# Shaping an antibody against ribosomal silencing factor RsfS

Our target was RsfS from Planctomycetota, or possibly one domain of it: MIPEKEKKKAENFAVEMARLISDRHFSDVVVLDLCGQNPAVEYLVIATGTSDRQTRSVAEELVKEAKHTGFEAFGKAGCEQGRWILLDFVDVVVHLFESEFREYYDLELLWGDAKQIQWQEN

We began with this antibody Fv: VH: QVQLQQSGAELVKPGASVKLSCKASGYTDPYAFSQWVKQRPGQGLEWIGEIQNLWGLLNYNQKFKGKATLTVDTSSSTAYMQLSSLTSEDSAVYYCANSLLYDEYWGQGTTLTVSS VL: DVVMTQTPLSLPVSLGDQASISCRSSQSLLTKKGNTYLHWYLQKPGQSPKLLIYKVSNRASGVPDRFSGSGSGTDFTLKISRVEAEDLGVYFCSQVLGGTQTFGGGTKLEIK

The two are predicted to dock like this:
């Protein structure tokens, strides 16, 4: 459970990440507020990339951009494979999926109780 | 390569609970899933559910909600399945598997016998 | 729930024969993105199940090319071009839809 000011910073960061991801032509971009369902994570950003190379390249770009906003990556996984890349910024976790991987596990169904955050328009 | 070692056979009474374990050794991808499958004697396979090893994301077969509880202990690389309110219908071999998409590794199975 | 129906339940063969196993789903397994998550498993006597074929026709690592899968929609087939003694066991089809998996009832391949 984090202070409201820090939660708002995490939300703004998640929205910025979603916009950058969308600008790089990822599809099905969503931002989810976990609403306290996870003690360590406040927001998820989930998106589908078009290729392994694009996904890896954008993942590296996201890490660099996050440093400029004060969110350093705590960890990342799956970068070599490009099928599922997880970027852990502590309060915000970004999942970049290859289309088949996202479809197979149907992860959005698992977070059906999460609130979707509107990230477009700004 | 991943090797999975499941806990030994169990003989339990109806109404009890049991906790089965599945320990991974060798390299495991932290983002893999632990799955559980039931096989009654002379019968087919039933998927019980899966848990994501790092995040604890759960997906149960609706039939097993309330019967099975899946957990993981990442520090010991061990997945667990607790079965509650045991009946003779729970007598089976239970398999665990570790998978990331089509990269799958299976344990040897644990025989559970529920004896009245 | 998706029901997977396998035929035959038992398939006696001689070594060197071709074997064919059928699997039918109660609904189309074709996803909106054009994938079909239909898999085949082999459980040899006294062993755990092992993935044999994934996504209809792709052989898992180490699976001999005498195994082939085909089909679409609701009807799928596993073929073994020349049965060997090591192929004995029970074959299961399975599907993954909406993150959940279901198995067919199994087909026992046995040598006559």
């Amino acid at each position: 459970m984090i202070p409201e000011k820090e939660k708002k910073k995490a939300e703004n960061f998640a929205v910025e990440m979603a916009r950058l991801i969308s600008d790089r032509h990822f599809s099905d971009v969503v931002v989810l507020d976990l609403c306290g369902q996870n003690p360590a994570v406040e927001y998820l950003v989930i998106a589908t990339g078009t290729s392994d190379r694009q996904t890896r390249s954008v993942a590296e770009e996201l890490v660099k951009e996050a440093k400029h906003t004060g969110f350093e990556a705590f960890g990342k996984a799956g970068c070599e494979q490009g099928r599922w890349i997880l970027l852990d910024f502590v309060d915000v976790v970004v999942h970049l999926f290859e289309s088949e991987f996202r479809e197979y596990y149907d992860l959005e169904l698992l977070w059906g109780d999460a609130k979707q955050i509107q990230w477009q328009e700004n | 390569q991943v090797q999975l070692q499941q806990s030994g056979a169990e003989l339990v009474k109806p109404g009890a609970s049991v906790k089965l374990s599945c320990k991974a050794s060798g390299y495991t991808d932290p983002y893999a899933f632990s799955q559980w499958v039931k096989q009654r004697p002379g019968q087919g396979l039933e998927w019980i559910g899966e848990i994501q090893n790092l995040w604890g994301l759960l997906n149960y077969n609706q039939k097993f909600k309330g019967k099975a509880t899946l957990t993981v202990d990442t520090s010991s690389s061990t997945a667990y399945m607790q079965l509650s309110s045991l009946t003779s219908e729970d007598s089976a071999v239970y398999y665990c598997a570790n998978s990331l998409l089509y990269d799958e590794y299976w344990g040897q199975g644990t025989t559970l016998t529920v004896s009245s | 729930d998706v029901v997977m129906t396998q035929t035959p339940l038992s398939l006696p063969v001689s070594l060197g024969d071709q074997a064919s196993i059928s699997c039918r789903s109660s609904q189309s397994l074709l996803t909106k993105k054009g994938n079909t998550y239909l898999h085949w498993y082999l459980q040899k006597p006294g062993q755990s199940p092992k993935l044999l074929i994934y996504k209809v026709s792709n052989r898992a690592s180490g699976v001999p090319d005498r195994f082939s899968g085909s089909g679409s929609g609701t009807d799928f087939t596993l073929k073994i071009s020349r049965v060997e003694a090591e192929d004995l066991g029970v074959y299961f089809c399975s599907q993954v839809l909406g993150g959940t998996q279901t198995f067919g009832g199994g087909t026992k391949l046995e040598i006559k």

Residues are numbered sequentially along each chain, with H: marking the heavy chain, L: the light chain, and no prefix the target.

The site had two parts. Strands carrying A77, W84, L86, V93 and H95 faced the first two heavy-chain loops. A largely helical stretch from E100 to W111 offered acidic, aromatic and leucine side chains to both antibody chains.

Every structure and every verdict on binding here came from computation, not experiment. Each design was made from, and compared with, the best so far, which we will call the template.

## L to I at H:101, Y to H at L:37, G to Y at L:99

In CDR-H3, H:L101 lay against F101, Y104 and Y105. In CDR-L1, L:Y37 touched E100, E103 and Y104, while L:G99 in CDR-L3 only skimmed the target.

These substitutions were expected to lower affinity sharply, so the template stayed. L:Y99 reached Y105, L107 and L110, and H:I101 added E100, but L:H37 kept only Y104 and the pose shifted. New bulk may have displaced the antibody.

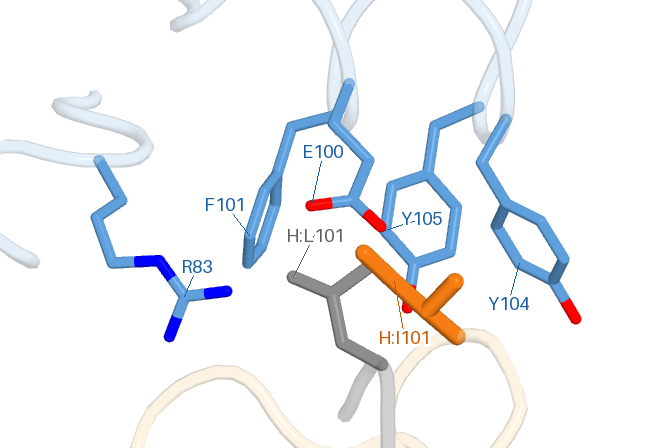
L to I at H:101 near F101, Y104 and Y105, with the old side chain gray, the new one orange and target residues blue. Throughout, dashed lines are the polar contacts of just the one model drawn; the text counts only contacts that most of the models share.

## L to M at H:100, L to R at H:101, Y to M at L:37

The two CDR-H3 leucines covered W84, F101, Y104 and Y105 between them, and L:Y37 hydrogen-bonded to E103.

The predicted affinity trailed the template's by a wide margin. No reliable pose emerged, so contacts could not explain why, although burying arginine among aromatic rings may have been costly.

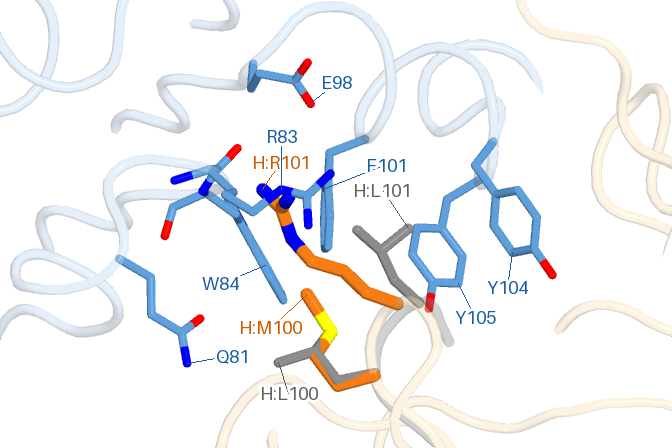
L to M at H:100 and L to R at H:101, overlaid on the earlier pose near W84, F101 and Y105.

## Y to Q at H:31, L to Y at H:57, Y to F at L:37

H:Y31 in CDR-H1 rested on A77, W84 and L86, and H:L57 in CDR-H2 on L107, L110 and W111. L:Y37 still bonded to E103.

This mutant was classified as affinity-enhancing in the prediction and became the template. H:Q31 kept A77 and W84, H:Y57 reached H95, and L:F37 kept its neighbors without the hydrogen bond. That hydroxyl seemed dispensable, though no single substitution could claim the gain.

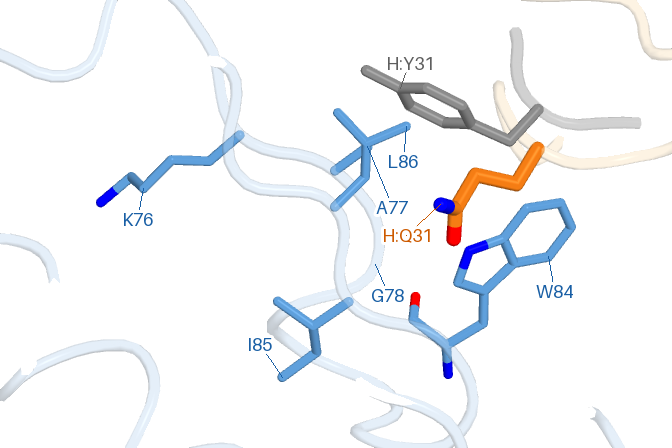
Y to Q at H:31 beside A77, W84 and L86.

## F to M at H:33, Y to L at H:57, L to P at H:100

H:F33 in CDR-H1 bridged W84 and Y105, H:Y57 touched H95, L110 and W111, and H:L100 met W84, F101 and Y105.

The computed effect on binding was unfavorable. H:M33 kept only Y105, H:L57 only W111, and H:P100 had no lasting contact. Neighboring H:L101 lost its backbone hydrogen bond to Y105, perhaps because proline reshaped the loop.

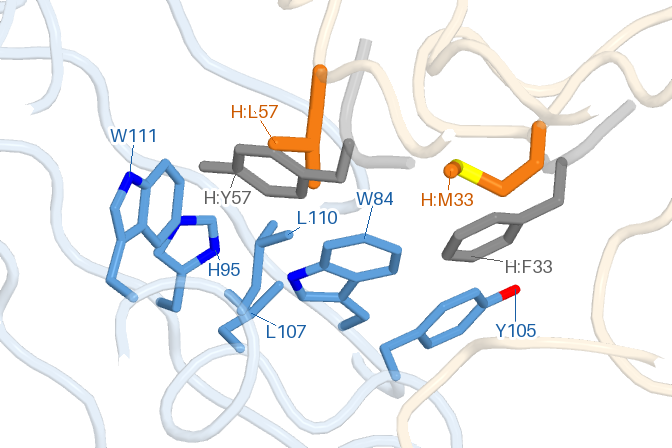
Y to L at H:57 and F to M at H:33 near W84, H95, Y105 and W111.

## T to N at L:31, V to T at L:96

L:T31 in CDR-L1 hydrogen-bonded to E103, and L:V96 in CDR-L3 leaned on Y104.

The pair was expected to reduce affinity greatly. L:N31 merely grazed E103, and L:T96 let go of Y104. Threonine resembles valine in shape, but its polarity may have suited that ring poorly.

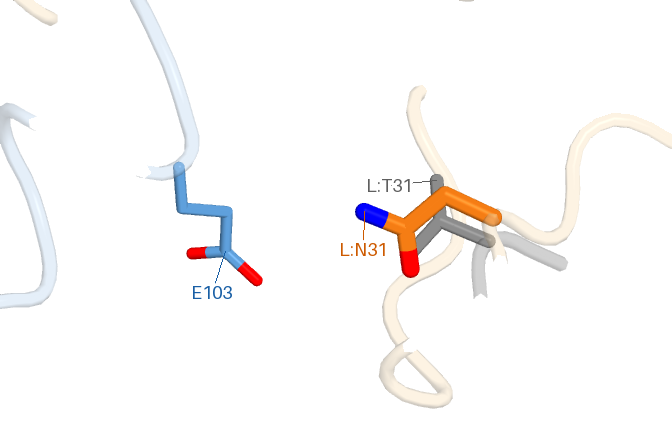
T to N at L:31 beside E103, with the old binder overlaid on the new pose.

## L to M at H:54, L to W at H:101

H:L54 in CDR-H2 just brushed A77. H:L101 sat among F101, Y104 and Y105, its backbone bonded to Y105.

The modelled affinity exceeded the template's, and we carried both forward. H:W101 kept that bond and lay against R83 and F101, while H:M54 made no persistent contact. A broad ring plausibly suited those neighbors, but H:Q31 and H:W55 also gained hydrogen bonds, so the cause was uncertain.

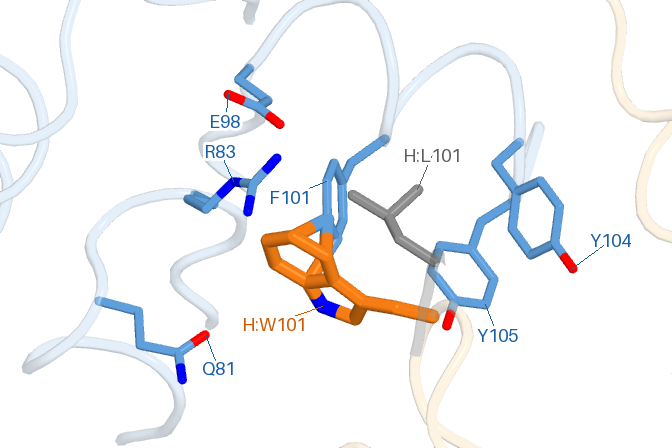
L to W at H:101 near R83, F101 and Y105.

## W to L at H:55

H:W55 in CDR-H2 lay over A77, L86 and D88, hydrogen-bonding to D88.

The prediction classed this mutant as affinity-enhancing, making it the template. H:L55 gave up the bond but touched L86, D88 and V93, and H:M54 settled against G75, K76 and L86. The smaller side chain probably let its neighbor reach the strands.

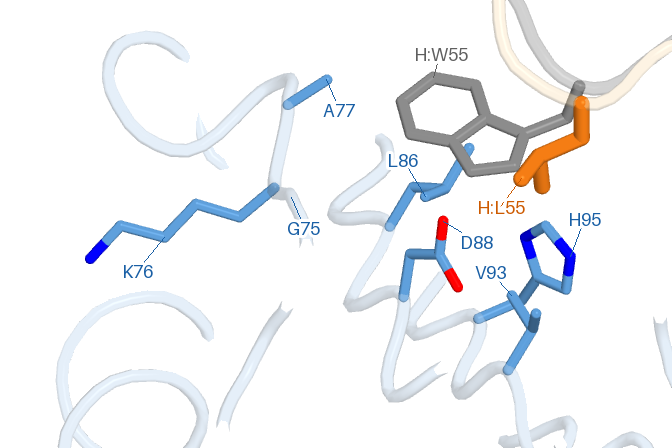
W to L at H:55 near L86, D88 and V93.

## F to L at L:37

L:F37 spanned E100, E103 and Y104.

The predicted effect was unfavorable. Leucine reached only Y104. Elsewhere, the hydrogen bonds from H:Y102 to E100 and L:H39 to Y104 disappeared, as did the salt bridge from L:K33 to D28. The six-membered ring apparently helped seat the surrounding residues.

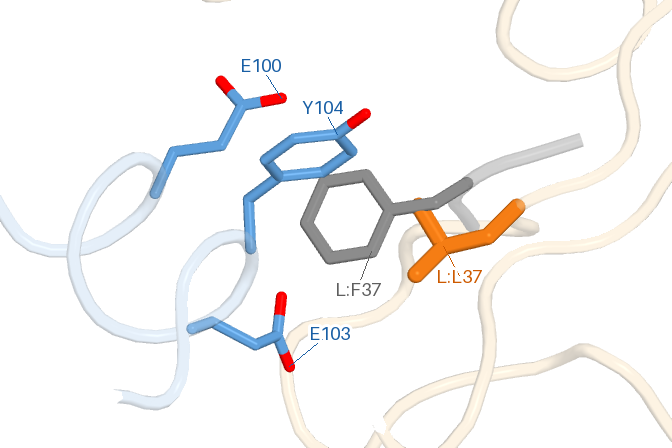
F to L at L:37 beside E100, E103 and Y104.

## F to L at H:33

H:F33 touched W84 and Y105.

This substitution was expected to leave affinity essentially intact, and the template stayed. Leucine retained both contacts, suggesting that nonpolar bulk was enough here.

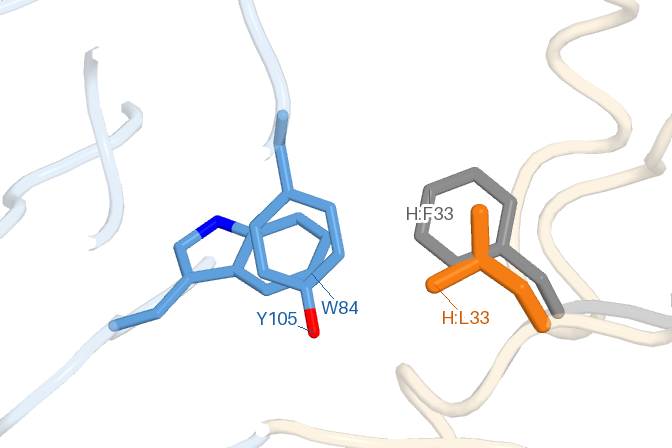
F to L at H:33 beside W84 and Y105.

## Y to F at H:57, L to F at H:100

By now H:Y57 hydrogen-bonded to H95 and also touched L107 and W111. H:L100 rested on W84.

The computed affinity fell far short of the template's. H:F100 added F101, but H:F57 kept only W111. The missing hydroxyl may have anchored the ring, though crowding at H:100 could also have contributed.

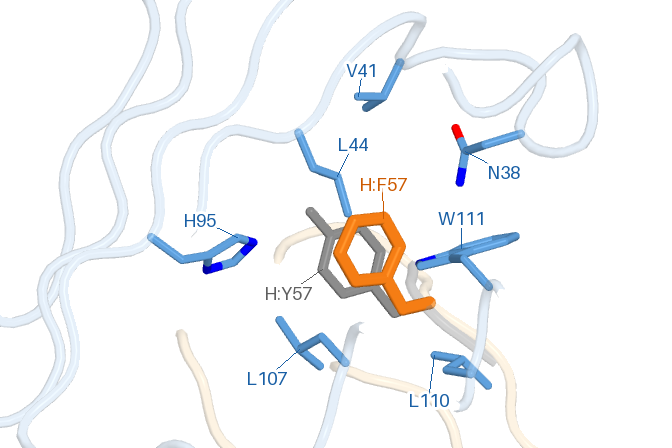
Y to F at H:57 near H95, L107 and W111.

## F to L at H:33, L to K at H:55, V to T at L:96

H:F33 met W84 and Y105, H:L55 covered L86, D88 and V93, and L:V96 touched Y104.

This mutant was predicted to be strongly affinity-reducing, although H:K55 formed a salt bridge with D88. H:L33 lost W84, L:T96 nearly lost Y104, and L:H39 no longer bonded to Y104. Since leucine at H:33 had been tolerated alone, suspicion fell on the added polarity at the other two positions.

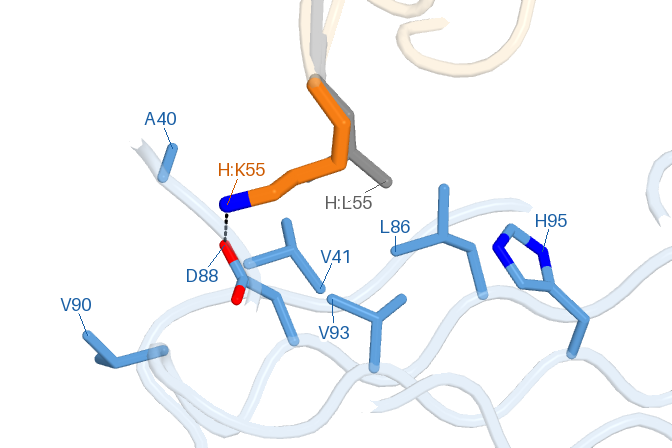
L to K at H:55 near L86, D88 and V93.

## N to G at L:35, F to V at L:37

In CDR-L1, L:N35 hydrogen-bonded to E103, and L:F37 lay across E100, E103 and Y104.

The modelled effect was highly unfavorable. Neither replacement held on to the target, and nearby hydrogen bonds to E100 and Y104 vanished. Both were probably too small to reach the helix.

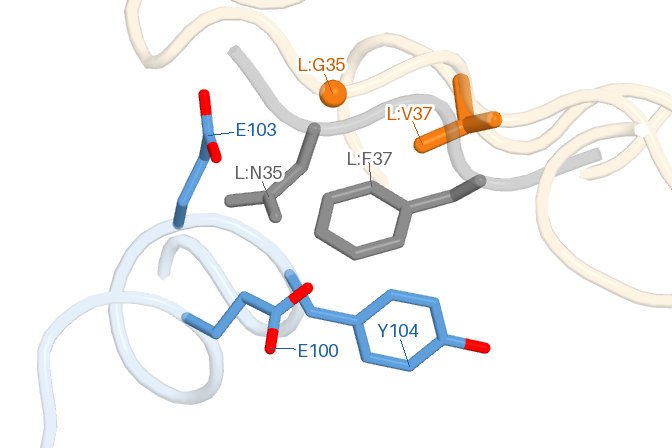
N to G at L:35 and F to V at L:37 beside E100, E103 and Y104.

## L to M at H:55, N to S at H:59, Y to M at H:102

H:L55 touched L86, D88 and V93, and H:N59, also in CDR-H2, met L110. H:Y102 in CDR-H3 bonded to E100 and rested on Y104.

These substitutions were expected to raise affinity, and they entered the template. H:M55 kept L86 and D88, H:S59 hardly reached L110, and H:M102 kept only Y104. H:W101 gained Y104, but the contacts did not readily explain the improvement.

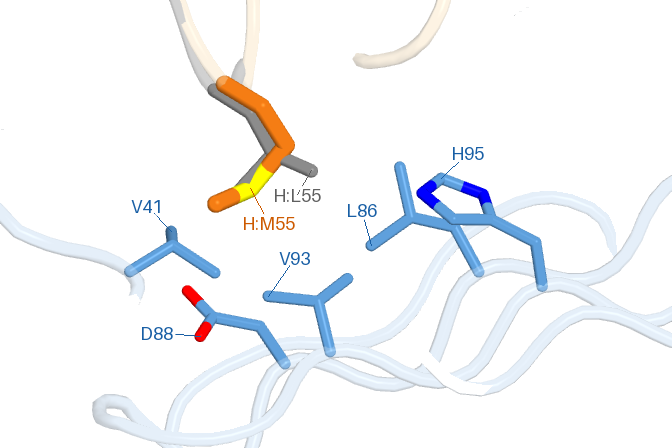
L to M at H:55 near L86, D88 and V93.

## Y to F at H:57, T to W at L:31, K to Y at L:33

H:Y57 bonded to H95 amid L107, L110 and W111. In CDR-L1, L:T31 bonded to E103 and L:K33 paired with D28.

The predicted affinity lay far below the template's. H:F57 again kept only W111. L:W31 and L:Y33 still touched E103, but the threonine's bond and the salt bridge were gone. Losing these polar anchors together likely hurt.

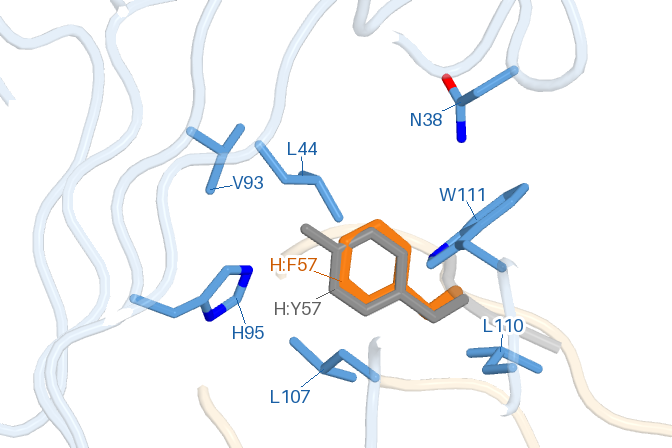
Y to F at H:57 near H95, L110 and W111.

## P to R at H:30, K to S at L:33

H:P30 in CDR-H1 grazed A77, while L:K33 engaged D28 and E103.

The model classed this mutant as roughly affinity-neutral, so neither substitution was kept. H:R30 bonded to the K76 backbone, and L:S33 traded the salt bridge for another hydrogen bond to E103. The new bonds may have offset the loss.

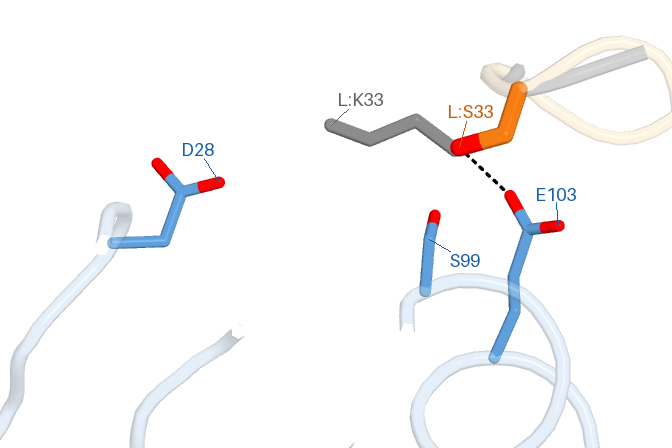
K to S at L:33 near D28, S99 and E103.

## F to L at H:33, Y to V at H:57

H:F33 bridged W84 and Y105, and H:Y57 linked H95 to L107, L110 and W111.

The computed effect was severely unfavorable. H:L33 kept only Y105, and H:V57 only L110. Given the earlier tolerance at H:33, the short, nonpolar valine was the likelier cause.

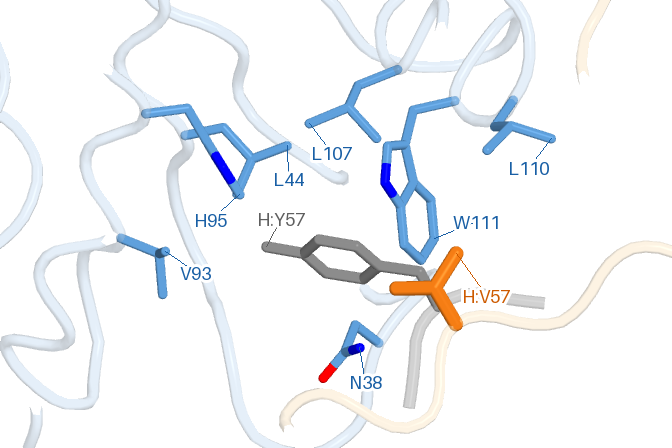
Y to V at H:57 near H95, L110 and W111.

## P to V at H:30

H:P30 made only glancing contact with A77.

Valine was expected to leave affinity about the same, and it was not kept. It too only skimmed A77, as would fit a position at the rim.

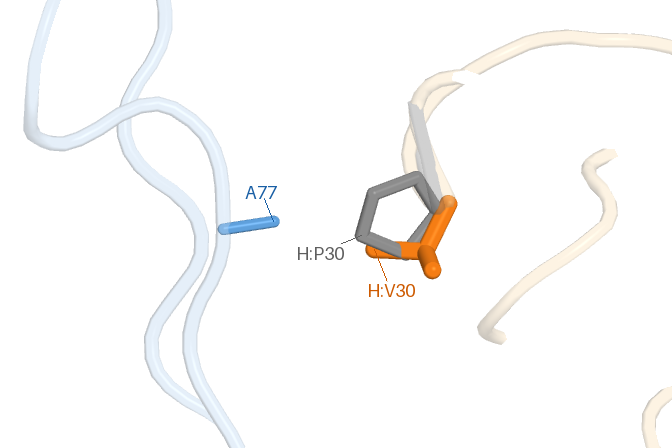
P to V at H:30 beside A77.

## What this target wants from a binder

The best design was the template formed by the substitutions at H:55, H:59 and H:102: VH: QVQLQQSGAELVKPGASVKLSCKASGYTDPQAFSQWVKQRPGQGLEWIGEIQNMMGYLSYNQKFKGKATLTVDTSSSTAYMQLSSLTSEDSAVYYCANSLWMDEYWGQGTTLTVSS VL: DVVMTQTPLSLPVSLGDQASISCRSSQSLLTKKGNTFLHWYLQKPGQSPKLLIYKVSNRASGVPDRFSGSGSGTDFTLKISRVEAEDLGVYFCSQVLGGTQTFGGGTKLEIK

It differed from the start by H:Q31, H:M54, H:M55, H:Y57, H:S59, H:W101, H:M102 and L:F37. Its predicted binding was far better, and its interface was modelled with confidence.

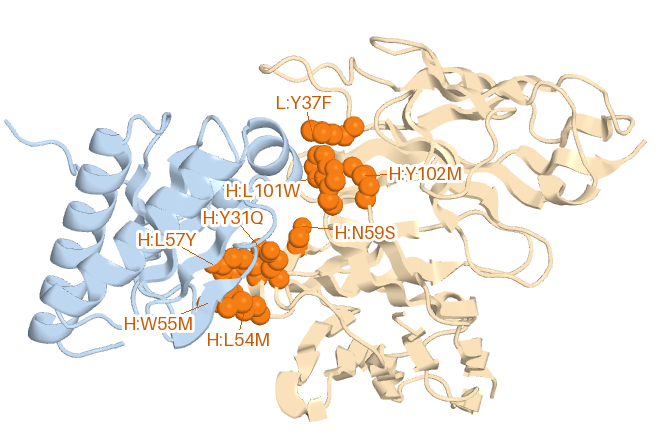
The final complex, with the target pale blue, the binder pale orange and side chains that differ from the start as orange spheres.

On the strands, the predictions favored leucine or methionine at H:55 over L86, with H:M54 beside it and H:Q31 bonding to the backbone of G78 and W84. They favored tyrosine at H:57, whose hydroxyl reached H95 while its ring met L107, L110 and W111. Either phenylalanine or leucine served at H:33, and H:30 was permissive.

Along the helical stretch, they favored nonpolar cover for F101 and Y104 from H:W101, H:M102, L:F37 and L:V96, with L:H39 bonding to Y104. E103 was best met by small polar side chains at L:31 and L:35, and E100 paired with L:K55.

The predictions argued most directly against shrinking L:F37. Replacing H:Y57, H:L100 or L:T31, or putting threonine at L:96, also repeatedly accompanied losses, though always alongside other substitutions. Finally, a new salt bridge to D88 did not rescue a design whose predicted hold on Y104 had loosened.